# Changing an antibody's interface with dodecin

Target, bacterial dodecin: MVEKTIELTGTSTSSIEEAVNVAIGRAAVTIQNLRRFRVKEIRGVVENGVVSQWHVTIDLSFVVSERVHE

Starting antibody Fv: VH: EVQLLESGGGVVQPGGSLRLSCAASGFTDDISRTNWVRQAPGRGLEWVSAIFDLTEEIYYADSVKGRFTISRDNSKNTLYLQMNSLRAEDTAVYYCAKLVLIFGPGGEPVLIWYWGQGTLVTVSS VL: DIVMTQSPLSLPVTPGEPASISCRSSQSLVLVESLTLLDWYLQKPGQSPQLLIYLVSNRASGVPDRFSGSGSGTDFTLKISRVEAEDVGVYYCMQNLQLPLTFGQGTRLEIK

Predicted starting complex, target first:
């Protein structure tokens, strides 16, 4: 078993948690065996004096079978 | 340019076999799920099978389990659907449909569907 | 399996008039609060299906803004604000929450 990691950014107008969940949810449609994530960066957009959007960049890890080639 | 091209359709008798191909070109990312979807003449769409391209997990509709098998040739970027023990109700246009996860400029995951033009399978005596 | 039910199944429309298509799923299509896995397809006569709306309300590339999608949970609607002759075809909703992928029965839109 080999563990791989991809980097992706989720966004939400509501919360950091939702931003993470949206990113993971979209990845889950095409990637099986998601295991864990690590937050790399949190950014936000400010409009009219309030946070209007959260941007959360994560490393998302998943398990694949070992590949037999080159 | 991204393209999916199905081939291998034809006329076959009940109980016969046929192998469909889905050739993918222009894809630079293998984070995707590749599906076979069929449409009987004058009917709606029915999902047949899928492979999660990165993890290689494969799923089949109950109506085809044990008769249809997905395989692939990564050197040709080609997915195969081996259809055995064909029945009249398997008559349909078979589409290859690929759901791709791509990343926008800020790393935002985006899901995009691509469809081929289909290949006709006719099962008749 | 998630059952997708469309209504109407046949929709004759006068050109220039609005059209509305309903899709109901047998269970919620929400994966997380802002991610609902419902797509709409249009199959024009003699063509393969083409993506029209993804994730409930997002228009696919090249789709005119007269098409809009809405809904939540189990109830979804596709609207065409002013039907044109090129909109003729069969419209399908599809859930992508779980395998098997399942489609509505289709709504045939015709010009009367």
């Amino acid at each position: 078993m080999v563990e791989k990691t991809i980097e992706l950014t989720g966004t939400s107008t509501s919360s950091i948690e939702e931003a993470v969940n949206v990113a993971i949810g979209r990845a889950a449609v095409t990637i099986q065996n998601l295991r864990r994530f690590r937050v790399k960066e949190i950014r936000g957009v400010v409009e009219n004096g309030v946070v209007s959007q959260w941007h959360v960049t994560i490393d998302l890890s998943f398990v694949v079978s070992e590949r037999v080639h080159e | 340019e991204v393209q999916l091209l199905e081939s291998g359709g034809g006329v076959v008798q009940p109980g016969g076999s046929l192998r469909l191909s889905c050739a993918a070109s222009g894809f630079t990312d293998d984070i995707s799920r590749t599906n076979w979807v069929r449409q009987a003449p004058g009917r709606g769409l029915e999902w047949v099978s899928a492979i999660f391209d990165l993890t290689e997990e494969i799923y089949y509709a109950d109506s085809v389990k044990g008769r249809f098998t997905i395989s692939r040739d990564n050197s040709k970027n080609t997915l195969y659907l081996q259809m055995n023990s064909l029945r009249a109700e398997d008559t349909a246009v078979y589409y290859c449909a690929k759901l791709v996860l791509i990343f926008g400029p800020g790393g935002e995951p985006v899901l995009i569907w691509y469809w081929g033009q289909g290949t006709l399978v006719t099962v008749s005596s | 399996d998630i059952v997708m039910t469309q209504s109407p199944l046949s929709l004759p429309v006068t050109p220039g008039e609005p059209a509305s298509i309903s899709c109901r799923s047998s269970q919620s299509l929400v994966l997380v609060e802002s991610l609902t896995l419902l797509d709409w397809y249009l199959q024009k006569p003699g063509q393969s299906p083409q993506l029209l709306i993804y994730l409930v309300s997002n228009r696919a590339s090249g789709v005119p803004d007269r098409f809009s999608g809405s809904g939540s949970g189990t109830d979804f609607t596709l609207k065409i604000s002013r039907v044109e002759a090129e909109d003729v075809g069969v419209y399908y909703c599809m859930q992508n929450l779980q395998l098997p992928l399942t489609f509505g029965q289709g709504t045939r839109l015709e010009i009367k």

The site includes a dodecin helix running through E18, R26 and T30, the following loop with Q32 and N33, and strand residues such as L8, T9 and F62. Residues labelled heavy or light belong to the antibody, and all others to the target. Numbering runs sequentially along each chain.

All structures and outcomes here are model predictions, and experiments might show something different. Each mutant is built on and compared with the working design, the best one so far.

## Heavy D30Y and heavy P109D

If these were the only differences from the starting design, would binding stay the same?

Result: No, it is predicted to decrease, so neither is kept. Heavy position 30, in CDR-H1, makes no steady contact either way. In CDR-H3, heavy P109 packs against A23 and R26, whereas aspartate keeps only the backbone hydrogen bond to R26. Heavy G106 and heavy G107 also lose their hydrogen bonds to T9, suggesting a loop less well seated on the strand.

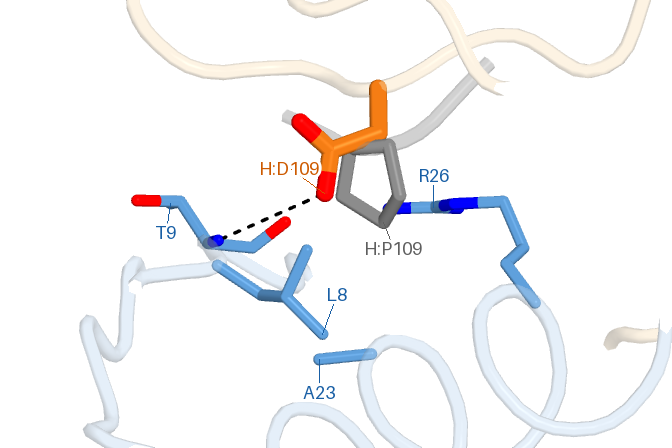
Heavy P109D, with the old side chain gray, the new one orange, and target L8, T9, A23 and R26 blue. The close-ups each come from a single predicted structure, whose polar contacts are dashed; the text counts only contacts that most of the models share.

## Heavy F52I and heavy G106F

What do these changes do to target engagement?

Result: Probably much weaker engagement, and no reliable pose emerges. In the working design, heavy F52 of CDR-H2 lies against T30 and Q32, and the backbone of heavy G106 hydrogen-bonds to T9. Removing the flat ring could cost packing, while replacing glycine could strain CDR-H3.

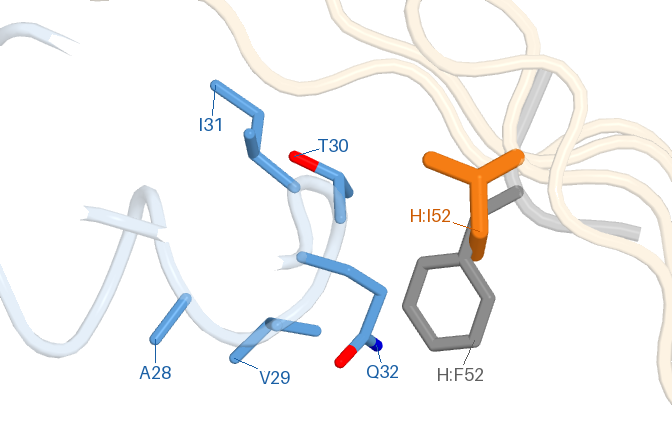
Heavy F52I beside target T30, I31 and Q32.

## Heavy G107A, heavy L111F and light L31D

Are these three worth making?

Result: Probably not. Binding is predicted to fall sharply, and the antibody cannot be placed with confidence. Beforehand, heavy G107 pairs backbone to backbone with T9, heavy L111 rests on R26 and V29, and light L31 of CDR-L1 covers G25. A less flexible loop, extra bulk or a charge pressed against the helix could each contribute.

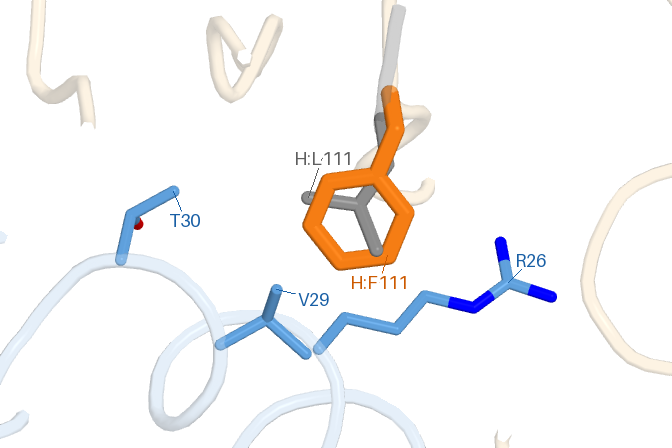
Heavy L111F beside target R26, V29 and T30.

## Heavy E57Y, heavy G107S and light N96Y

Where does this mutant land relative to the working design?

Result: Far below it in predicted binding, with an uncertain pose. Heavy E57 ordinarily touches Q32 and hydrogen-bonds to N33, while light N96 in CDR-L3 only grazes V29. The tyrosines may fit poorly. Both mutants replacing heavy G107 lose a dependable pose, hinting that the loop needs glycine's freedom, though neither isolates that change.

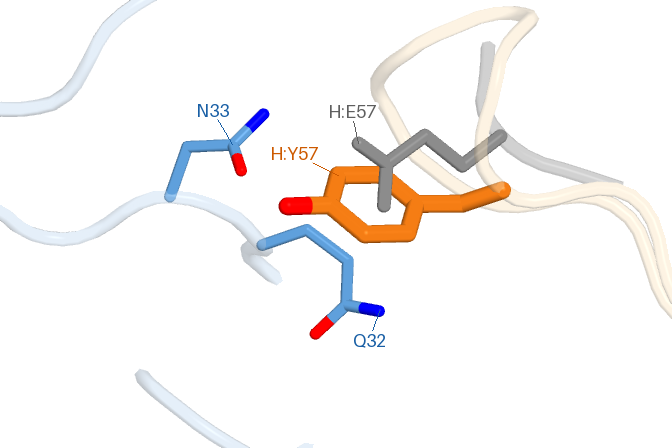
Heavy E57Y, laid onto the earlier design's pose, beside target Q32 and N33.

## Heavy P109N, light E33P and light N96D

Would these changes leave binding as it is?

Result: No, it is predicted to increase, and this becomes the working design. Heavy N109 gives up proline's packing on the helix but keeps the backbone bond to R26, packs on L8 and hydrogen-bonds to the T9 backbone through both its main chain and side chain. Its amide can donate a hydrogen bond, which the charged aspartate tried earlier cannot.

Light E33P removes a negative charge near E18, plausibly easing repulsion, while light D96 still only brushes V29. The rest of CDR-H3 trades contacts: heavy E108 gains T11, heavy L101 exchanges T30 for R26, heavy F103 leaves L8, and heavy G106 releases T9. No single change can claim the gain.

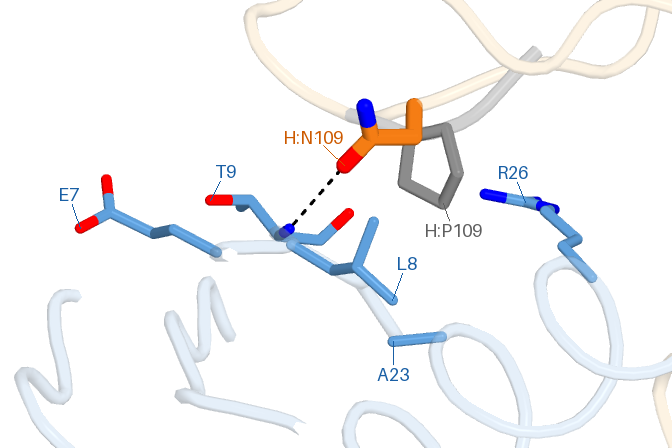
Heavy P109N beside target L8, T9, A23 and R26.

## Heavy S32E, heavy F52L and light V32F

How is target engagement expected to respond?

Result: It probably weakens greatly, and no convincing pose is found. In the working design, heavy S32 skims T30, heavy F52 spans T30, I31 and Q32, and light V32 packs on N21. Leucine may not replace the ring's broad surface, and the two larger side chains may crowd the helix.

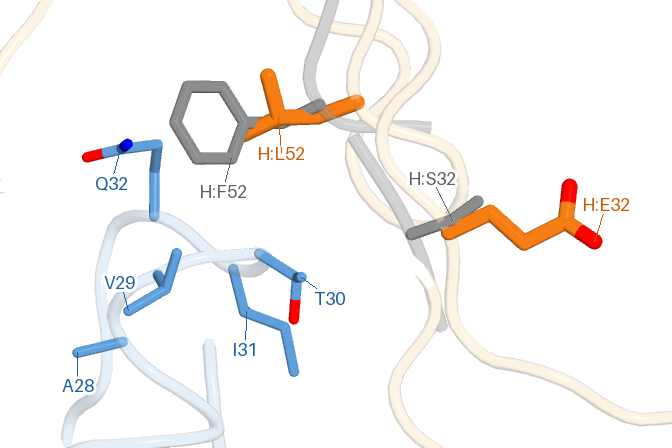
Heavy F52L and heavy S32E beside target T30, I31 and Q32.

## Heavy S32H, heavy F52I and light D96E

Is this combination worth trying?

Result: Probably not, as a large drop in binding is predicted. Heavy I52 keeps T30 but misses I31 and Q32, and heavy L99 loses V29. Heavy H32 and light E96 make only the glancing contacts of their predecessors. The reduced coverage suggests that being hydrophobic is not enough at heavy position 52.

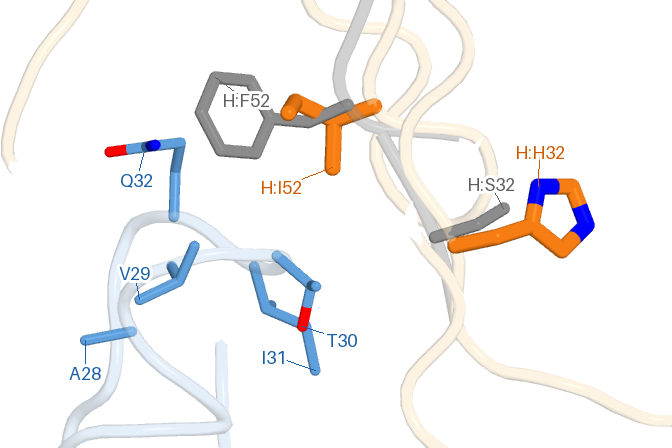
Heavy F52I and heavy S32H beside target T30, I31 and Q32.

## Heavy R33S and heavy G106D

How does this pair compare with the working design?

Result: Its predicted binding is far lower. Heavy R33 hydrogen-bonds to the V29 backbone near the helix's end, whereas the short serine merely grazes T30. Heavy D106 adds only a faint touch on R43 to glycine's on H55. Heavy F52 also loses I31, heavy Y59 its bond to Q32, and heavy L99 its packing on V29, so the arginine may anchor this whole patch.

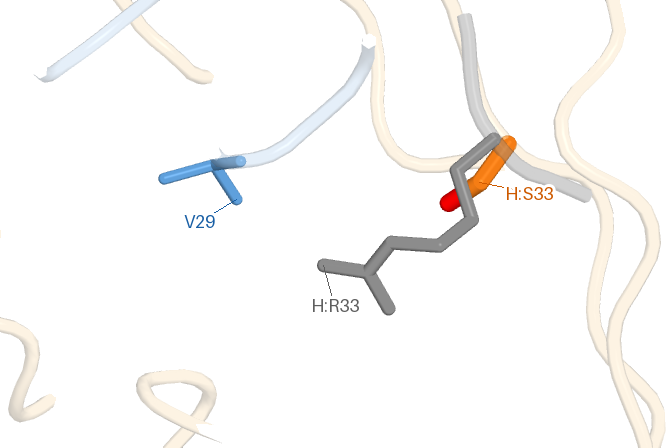
Heavy R33S beside target V29.

## Heavy S32H and heavy L111S

With only these differences, would binding hold steady?

Result: No, a steep decrease is predicted. Histidine adds no real contact with T30. Serine seems too small and polar to replace heavy L111 against V29 and the long side chain of R26. Heavy L101 also loses R26 and heavy N109 both bonds to T9, although heavy F103 regains L8.

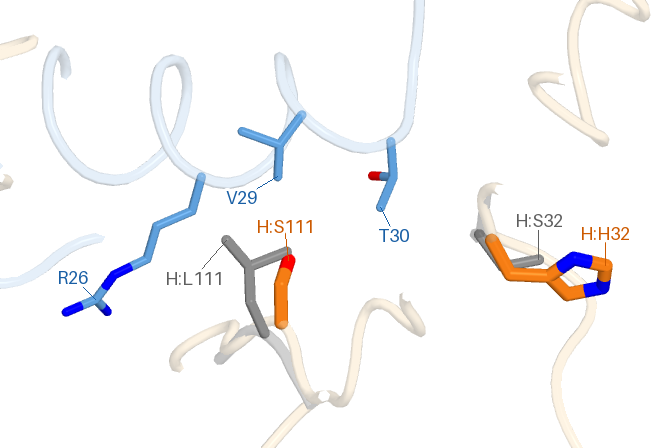
Heavy L111S and heavy S32H beside target R26, V29 and T30.

## Heavy E57M and heavy L99G

What follows for target engagement?

Result: Probably weaker engagement. Methionine preserves the packing of heavy E57 on Q32 but loses its hydrogen bond to N33. Glycine removes the CDR-H3 side chain covering V29 and T30, likely leaving a gap, and heavy L111 slips off R26.

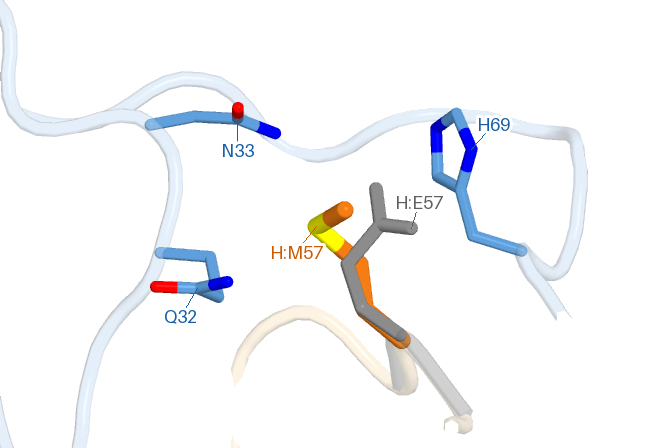
Heavy E57M beside target Q32 and N33.

## Heavy L111F and light L31S

Would these changes pay off?

Result: Probably not; binding is predicted to fall. Phenylalanine keeps leucine's contacts with R26 and V29, but light S31 no longer covers G25, and heavy L101 loses A27. Having no side chain, G25 leaves a shallow surface that leucine probably fills better than serine or aspartate. Both mutants also carry heavy L111F, however, so the cause stays uncertain.

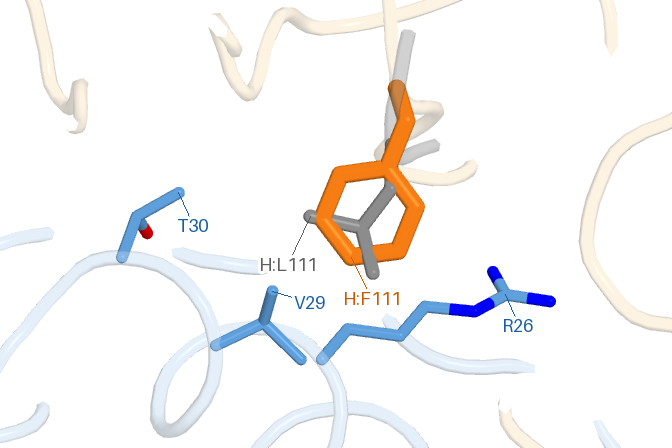
Heavy L111F beside target R26, V29 and T30.

## Heavy V110T and light S34G

Where does this mutant stand against the working design?

Result: Above it in predicted binding, so both changes carry forward. Heavy T110 brushes R26, where valine had no steady contact. Light G34 gives up serine's hydrogen bond and packing with E18, only skimming E18 and V22. Elsewhere, heavy E56 gains a salt bridge with R67. That may help, but the contacts at the changed positions do not explain the gain.

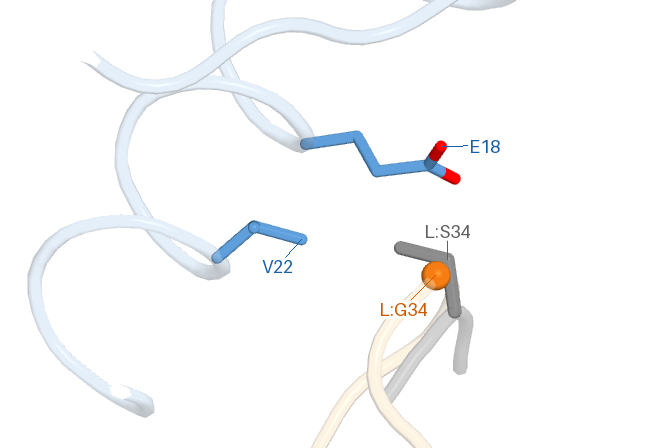
Light S34G beside target E18 and V22.

## Heavy D29S and heavy L99V

Would binding be unaffected by these two changes?

Result: No, it is expected to increase, making this the working design. Heavy position 29 has no steady contact before or after. Heavy V99 keeps leucine's packing on V29 but drops T30. Unlike glycine, valine may be just large enough to cover V29, though the contacts leave the improvement unexplained.

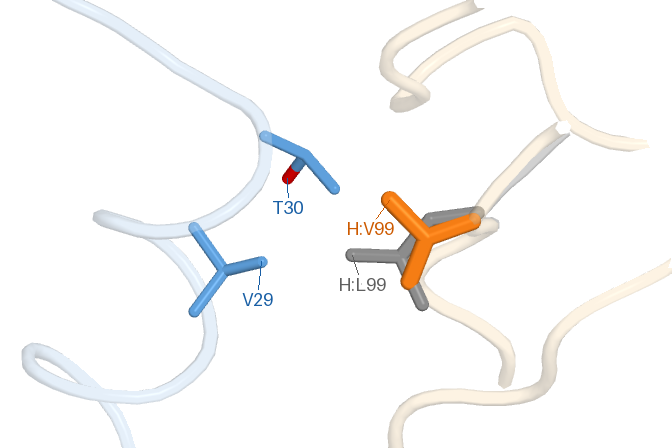
Heavy L99V beside target V29 and T30.

## Heavy L101Q and light L35Q

What is the likely effect on target engagement?

Result: Probably weaker engagement, so neither is kept. Heavy L101 packs against L8, R26 and A27, whereas glutamine packs on T30 and hydrogen-bonds to it and to the R26 backbone. Light Q35 retains R26 but loses G25. Heavy F103 and heavy L54 gain packing, while heavy I31 and heavy V99 lose theirs. The new polar bonds apparently do not repay the lost hydrophobic fit.

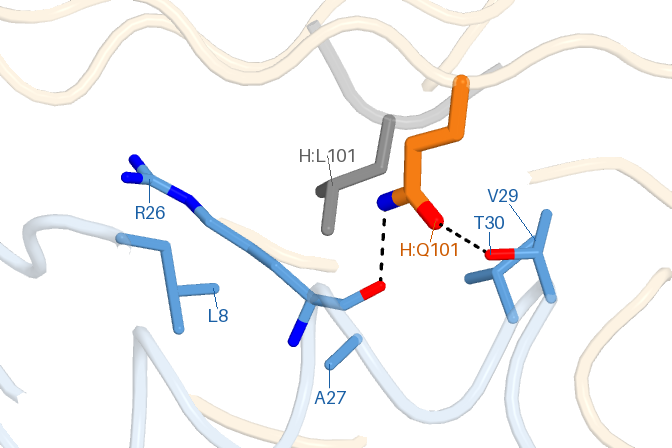
Heavy L101Q beside target L8, R26, A27 and T30.

## Heavy F52N and light L35Y

Is this pair worth adopting?

Result: Probably not. Predicted binding falls heavily, and no trustworthy pose remains. Asparagine replaces the ring lying over T30, I31 and Q32 with a small polar group. Tyrosine may be too bulky where light L35 fits against G25 and R26.

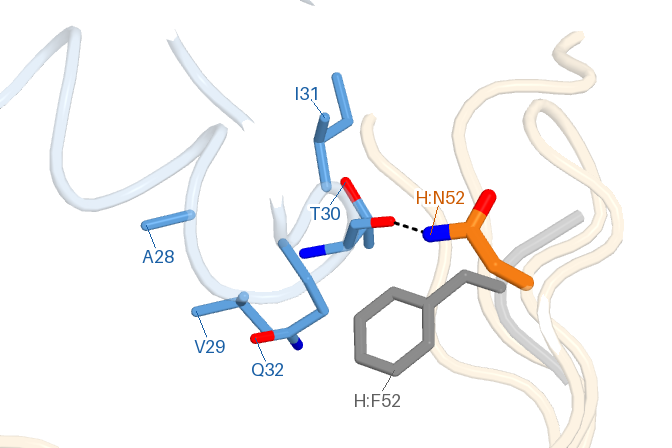
Heavy F52N beside target T30, I31 and Q32.

## The final design

The best design carries heavy D29S, L99V, P109N and V110T, with light E33P, S34G and N96D. Its predicted binding is far better than the start's, and its interface is modelled with confidence.

Final sequence: VH: EVQLLESGGGVVQPGGSLRLSCAASGFTSDISRTNWVRQAPGRGLEWVSAIFDLTEEIYYADSVKGRFTISRDNSKNTLYLQMNSLRAEDTAVYYCAKVVLIFGPGGENTLIWYWGQGTLVTVSS VL: DIVMTQSPLSLPVTPGEPASISCRSSQSLVLVPGLTLLDWYLQKPGQSPQLLIYLVSNRASGVPDRFSGSGSGTDFTLKISRVEAEDVGVYYCMQDLQLPLTFGQGTRLEIK

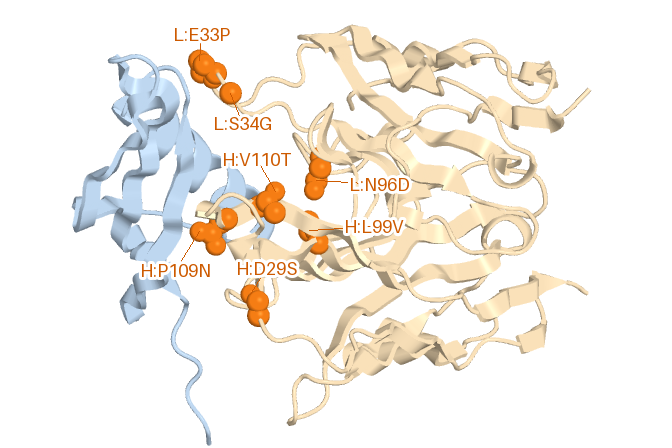
The whole final complex, with the target pale blue, the binder pale orange and side chains that differ from the start as orange spheres.

## What dodecin wants from a binder

The predictions favor aliphatic side chains along the helix: leucines at heavy 101 and 111 and light 31, 35 and 37, with valines at heavy 99 and light 32. At the helix's end and the following loop, they favor heavy R33 bonding to the V29 backbone, the ring of heavy F52, and heavy E57 and heavy Y59 as polar partners for N33 and Q32. Heavy I31, heavy L54 and heavy T55 extend the packing to I6, F62 and V64.

At the strand, the favored arrangement has the neutral amide of heavy N109 bonding to T9, and heavy E108 linking T11 with R26.

The predictions argue against replacing heavy F52 or the glycines at heavy 106 and 107, enlarging heavy S32, and making the helix-facing leucines polar or aromatic. An acidic side chain near E18 also looks best avoided. Every mutant combines changes, so these preferences are inferences rather than isolated effects.